User: The target is a DUF2249 domain-containing protein.

Target sequence: MSNFAATVDVRIYEPKDKRTTILKTFENINIGETMELVNDHDPRPLYDHFNVRFPNKFEWNYLEQGPELWRIGITKK

Starting minibinder: MLIIKFKNLDEMSETISSLLKRVMKLKSHKSKIRLLKTIRKILKQVKADKKFYKEYRHNVDERLELINELIEENKEALQ

Computed backbone of the complex, before any changes:
């Protein structure tokens, strides 16, 4: 928990703002650092987005898998 | 008319992810746009499947947003 370089809780954002915030946050963390993504549903489409935008540049780990709270750790490589 | 039915979220997700991998391997922006538009058509048909969409609407909507962004990016790259 305390080892995340950033936490983005997207439950409070409009859809277009959440993608921008997530991508900017990932770009801003350092190699080896992990950002936390918090959501109210499985963000599986975002995983595909990361593979398109940042192929081979991240690791994706589900920290919590719902049903009400979804937490993902995204580590920059 | 293209009629697409998926049994569950996993089947749809695997299909869309596989098609996106094909997009990433294409060499031209025009080819990418063509395949991305096919993916968009599939997702719009899924959205019209009321039972499936009601259950998985966030996944379908978020994938449509990604596809639209990728289409615009590739169109801009042709400019």
């Amino acid at each position: 928990m305390s080892n995340f370089a950033a936490t983005v809780d997207v439950r409070i954002y409009e859809p277009k703002d959440k993608r921008t915030t997530i991508l900017k946050t990932f770009e801003n963390i350092n190699i080896g650092e992990t950002m936390e993504l918090v959501n109210d549903h499985d963000p599986r489409p975002l995983y595909d987005h990361f593979n398109v935008r940042f192929p081979n540049k991240f690791e994706w780990n589900y920290l919590e898998q719902g049903p009400e709270l979804w937490r993902i750790g995204i580590t920059k490589k | 008319m293209l009629i697409i039915k998926f049994k569950n979220l996993d089947e749809m997700s695997e299909t869309i992810s596989s098609l996106l991998k094909r997009v990433m391997k294409l060499k031209s922006h025009k080819s990418k746009i063509r395949l991305l538009k096919t993916i968009r058509k599939i997702l719009k048909q899924v959205k019209a499947d009321k039972k499936f969409y009601k259950e998985y609407r966030h996944n379908v909507d978020e994938r449509l947003e990604l596809i639209n962004e990728l289409i615009e990016e590739n169109k801009e790259a042709l400019q």

All structures and binding effects here are computational predictions, not experimental measurements.

What does E to Y at position 69 of the binder do?

Expert: Predicted binding is about the same, so the starting design remains the parent, the design to beat. On helix 3, E69 forms a salt bridge with target R19; tyrosine instead packs against target R19 and H49, apparently an even trade.

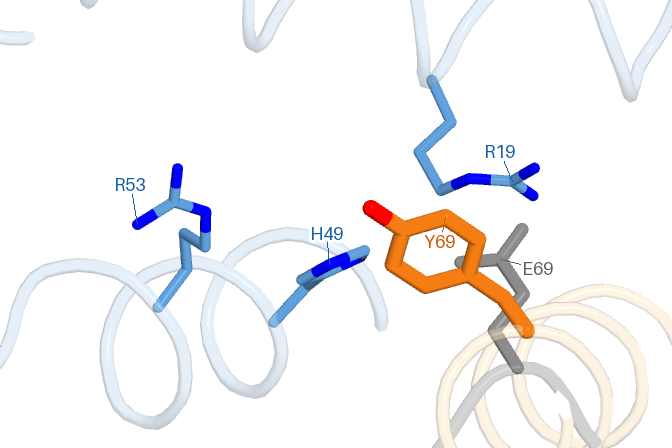
E to Y at position 69, with the old side chain gray, the new one orange, and target R19, H49 and R53 blue. Here and below, any dashes link polar atoms that lie close in one sampled model; the text counts only contacts that most of the models share.

User: What about N to Y at position 59, E to Y at 62 and E to T at 69?

Expert: This is expected to hurt. In the parent, these helix 3 residues reach target K18, R19, H41 and P45. The variant cannot be placed reliably, so lost salt bridges are only a possible cause.

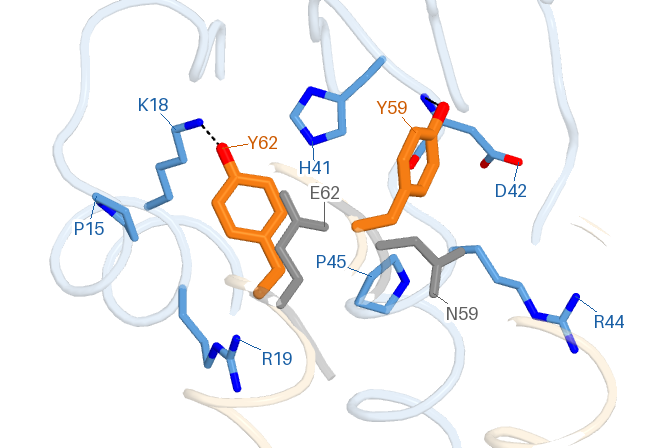
N to Y at position 59 and E to Y at 62, near target K18, H41 and P45.

User: And M to L at position 24, N to F at 59 and L to E at 70?

Expert: It is a poorer predicted binder. Originally, M24 and L70 touch target V52, and N59 touches target P45. The new arrangement is uncertain, though glutamate may be ill suited beside the nonpolar valine.

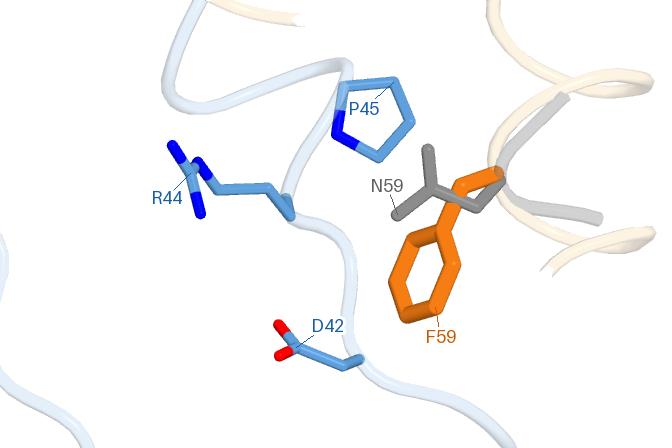
N to F at position 59, near target D42, R44 and P45.

User: S to Y at position 13, H to Y at 58 and E to N at 69?

Expert: This round scores far below the parent, where S13 grazes target R44, H58 meets target H41 and E69 pairs with target R19. No dependable structure emerges to explain the drop.

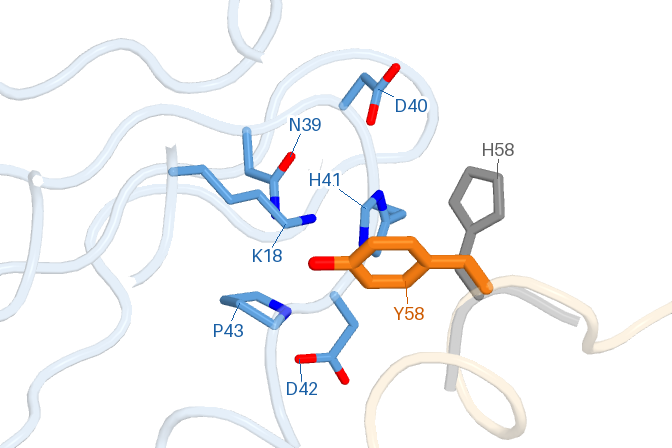
H to Y at position 58, overlaid on the parent's pose near target H41 and D42.

User: How does N to I at position 59 fare?

Expert: It scores level with the parent and is not kept. The side chain's packing moves from target P45 to H41. Added contacts with target R19, N51 and V52 may offset binder E62 losing its salt bridge to target K18.

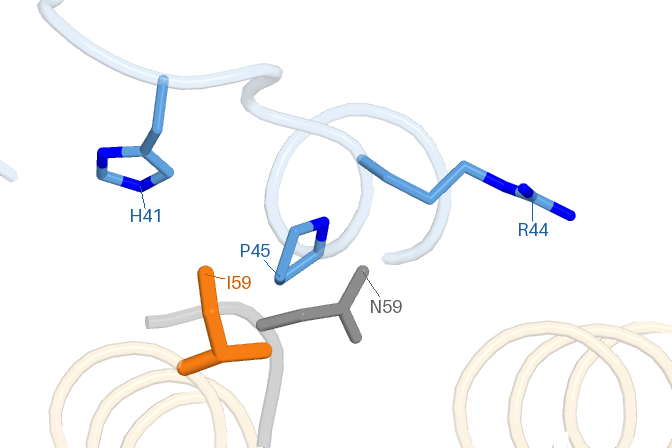
N to I at position 59, with target H41, R44 and P45.

User: And H to S at position 58?

Expert: Little change is expected, and the parent stays. Serine touches target H41 as histidine does, suggesting the ring is dispensable.

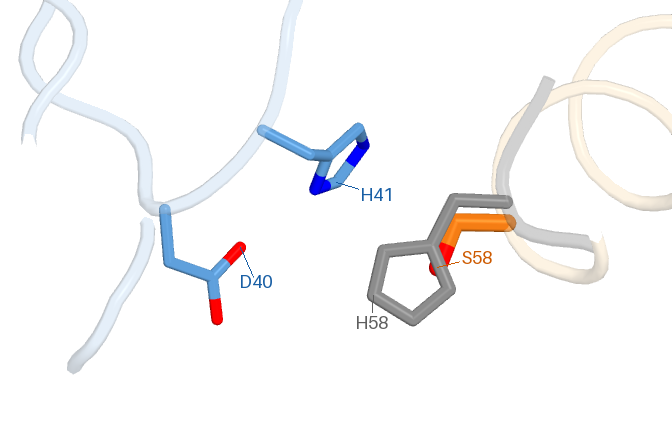
H to S at position 58, beside target D40 and H41.

User: What about E to L at position 65, L to K at 66 and L to A at 70?

Expert: The variant is predicted to bind far worse. It removes an acid paired with target R19 and leucines lying against target D48, H49 and V52. Those losses could matter, but its placement is unresolved.

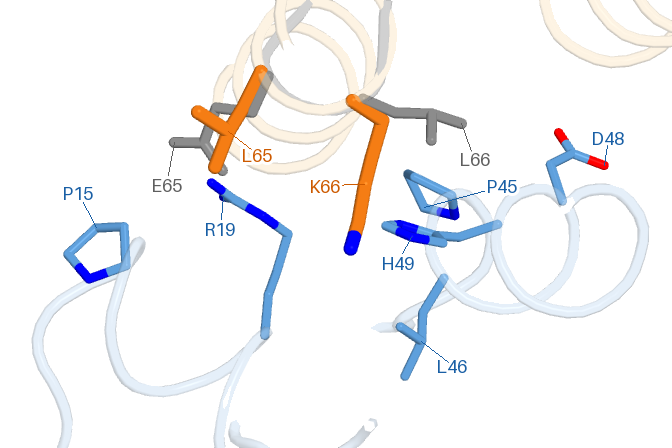
E to L at position 65 and L to K at 66, overlaid on the parent's pose near target R19, D48 and H49.

User: L to F at position 66?

Expert: This edit is expected to help, and it enters the parent. Leucine on helix 3 contacts target D48 and H49, whereas phenylalanine contacts H49 and V52. The larger ring probably suits that histidine and valine surface better.

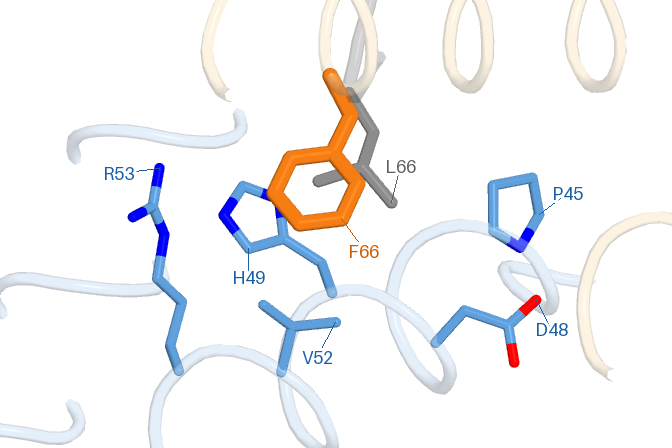
L to F at position 66, with target D48, H49 and V52.

User: What do S to H at position 17, N to F at 59 and R to F at 63 do?

Expert: Together they make a much poorer predicted binder. H17 preserves the hydrogen bond to target D48, and F59 shifts from target P45 to H41 and D42. F63 still touches target P45 but loses the salt bridge to D48, plausibly a cost, while binder S13 loses contact with target R44.

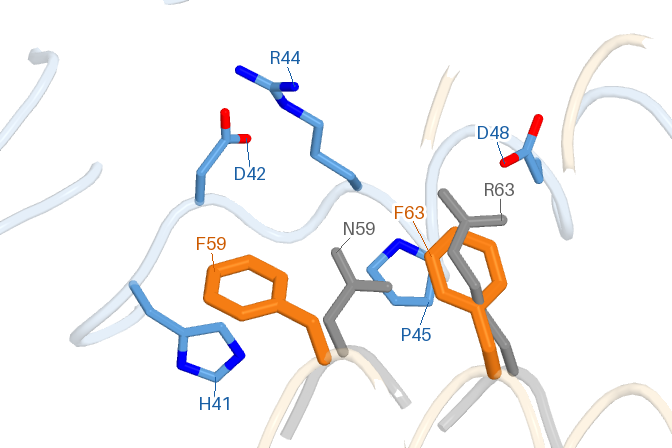
R to F at position 63 and N to F at 59, near target H41, P45 and D48.

User: And L to V at position 20, M to G at 24 and L to Y at 70?

Expert: This scores below the parent. V20 and Y70 broaden the packing around target V52, but glycine gives up methionine's contact there and may loosen helix 1. Binder E62 also loses its hydrogen bond to target H41, and E69 a salt bridge to target R53.

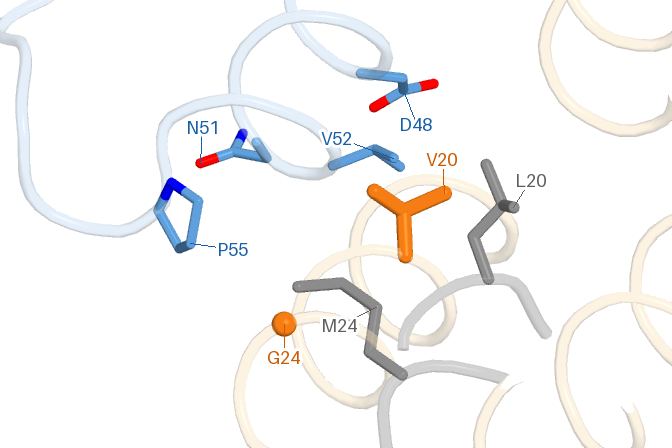
L to V at position 20 and M to G at 24, near target N51, V52 and P55.

User: How about S to A at position 13, R to W at 63 and E to D at 65?

Expert: This is expected to be a stronger binder and becomes the parent. R63 pairs with target D48 but sits near the like-charged target R44. Tryptophan lies against target R44 and P45 and hydrogen bonds to D48, perhaps easing repulsion while keeping a polar link that phenylalanine cannot make.

A13 still touches target R44, and D65 keeps the salt bridge to target R19. Binder L9 gains packing against target D42 and R44, and binder N59 a hydrogen bond to the D42 backbone. No single edit can take the credit.

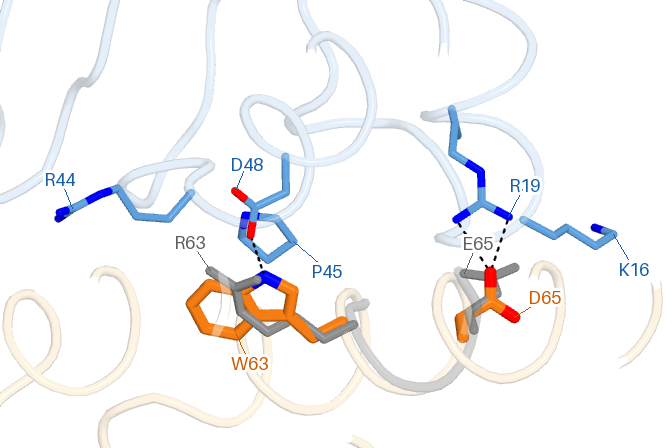
R to W at position 63 and E to D at 65, with target R19, R44, P45 and D48.

User: E to K at position 62?

Expert: It is expected to hurt badly. E62 pairs with target K18, hydrogen bonds to target H41 and touches target P45. Reversing the charge probably disrupts the polar contacts, though lysine's position is not reliably modelled.

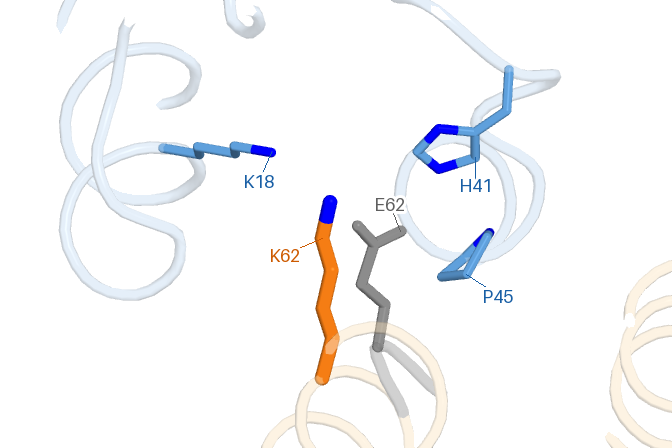
E to K at position 62, with target K18, H41 and P45.

User: What about A to R at position 13, M to K at 24 and E to D at 62?

Expert: The result scores far below the parent. R13 pairs with target D48 but brings positive charge near target R44, and K24 only brushes target V52. The shorter D62 misses target K18 and H41, while binder L9 and S17 also lose contacts. Any of these could contribute.

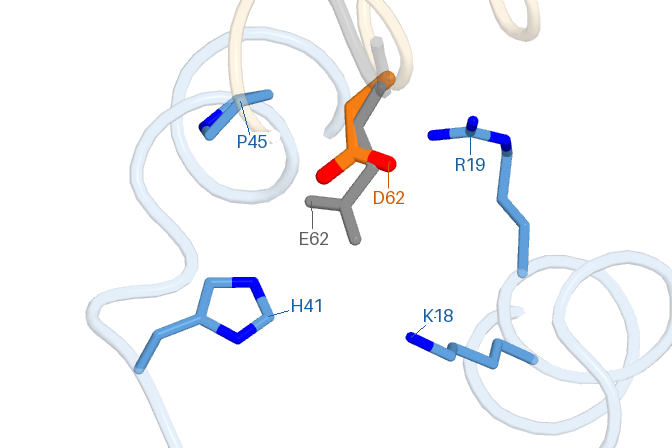
E to D at position 62, near target K18, H41 and P45.

User: M to Q at position 24, V to A at 46 and N to E at 74?

Expert: Predicted binding is essentially unchanged, so the parent stands. Glutamine maintains methionine's contact with target V52, and the other positions make no lasting target contact before or after.

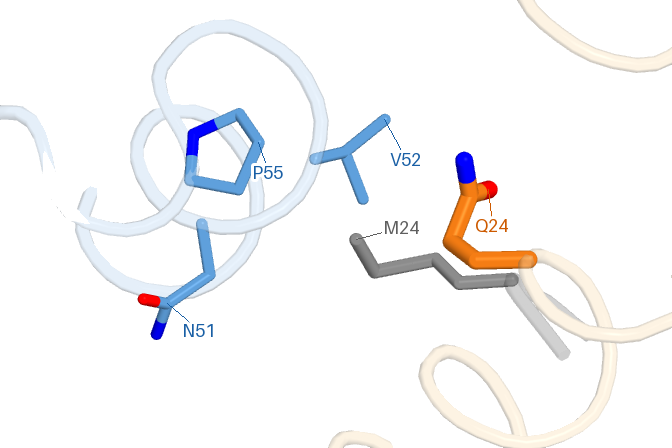
M to Q at position 24, beside target N51, V52 and P55.

User: And S to H at position 17, N to K at 59 and F to G at 66?

Expert: This is expected to be a much weaker binder. The edits replace hydrogen bond partners of target D48 and D42 and remove the ring covering target H49 and V52. Without a trustworthy structure, the cause stays uncertain.

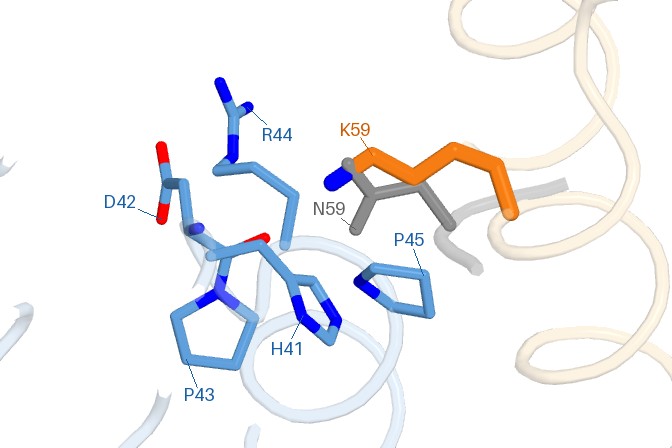
N to K at position 59, near target D42, R44 and P45.

User: What of R to E at position 40, H to N at 58 and N to Q at 59?

Expert: This round gives a better predicted binder, which becomes the parent. N58 keeps the contact with target H41. Q59 retains the target P45 packing and D42 backbone hydrogen bond and, perhaps through its extra length, also reaches H41, where binder E62 gains packing too. Position 40, on helix 2, has no stable target contact either way, and the edits' contributions cannot be separated.

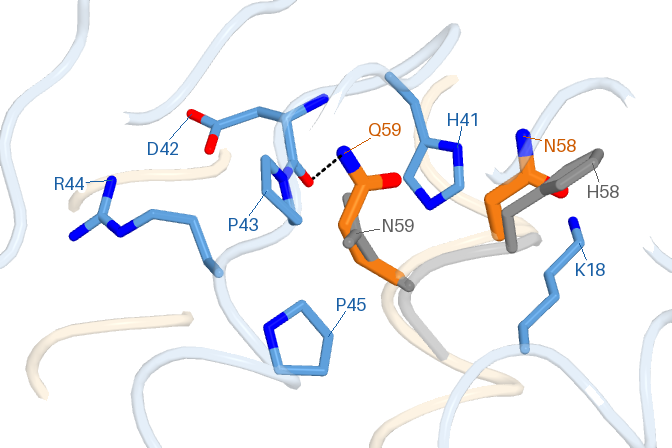
N to Q at position 59 and H to N at 58, with target H41, D42 and P45.

User: E to Y at position 62, D to A at 65 and E to Q at 73?

Expert: It is predicted to bind much worse. The parent's acids hydrogen bond to target H41 and pair with target R19 and R53. Removing them likely costs these links, although the variant's placement is unclear.

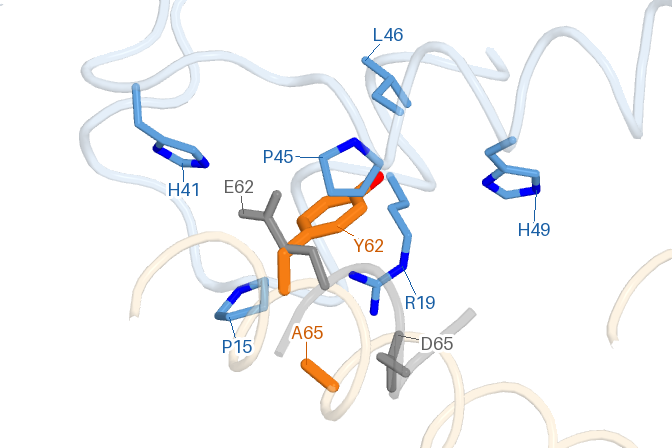
E to Y at position 62 and D to A at 65, near target R19, H41 and P45.

User: Which design leads overall?

Expert: The current parent, which scores far above the start. It carries A13, E40, N58, Q59, W63, D65 and F66, and its interface is modelled with confidence.

Final sequence: MLIIKFKNLDEMAETISSLLKRVMKLKSHKSKIRLLKTIEKILKQVKADKKFYKEYRNQVDEWLDFINELIEENKEALQ

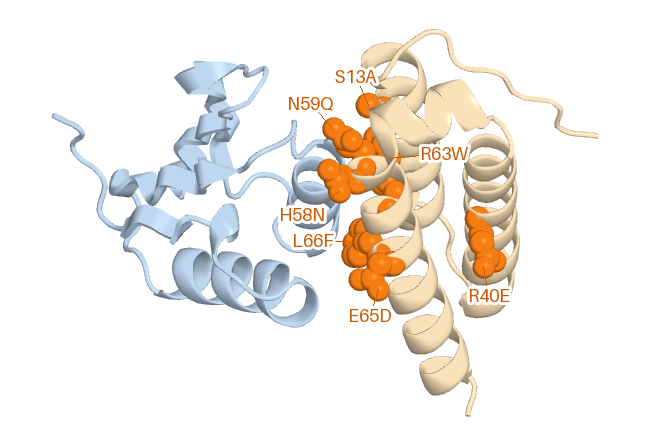
The whole final complex, with the target pale blue, the binder pale orange and side chains that differ from the start as orange spheres.

User: What does this target want from a binder?

Expert: The predictions favor an interface built on helices 1 and 3. The clearest single-edit evidence supports phenylalanine at 66, against target H49 and V52, and glutamate over lysine at 62, beside target H41. Tryptophan at 63, across target R44, P45 and D48, and glutamine at 59, bonding to the target D42 backbone, are favored within combinations.

Acids at 10, 65, 69 and 73 meet target R44, R19 and R53, though 69 also accepts tyrosine. Helix 1 supplies packing from L9, a small A13, L20 and M24, plus a hydrogen bond from S17. Position 24 tolerates glutamine, and 58 tolerates smaller polar residues.

The predictions disfavor positive charge at 62, along with combinations that put bulk at 13, remove several helix 3 acids or strip the packing around target V52.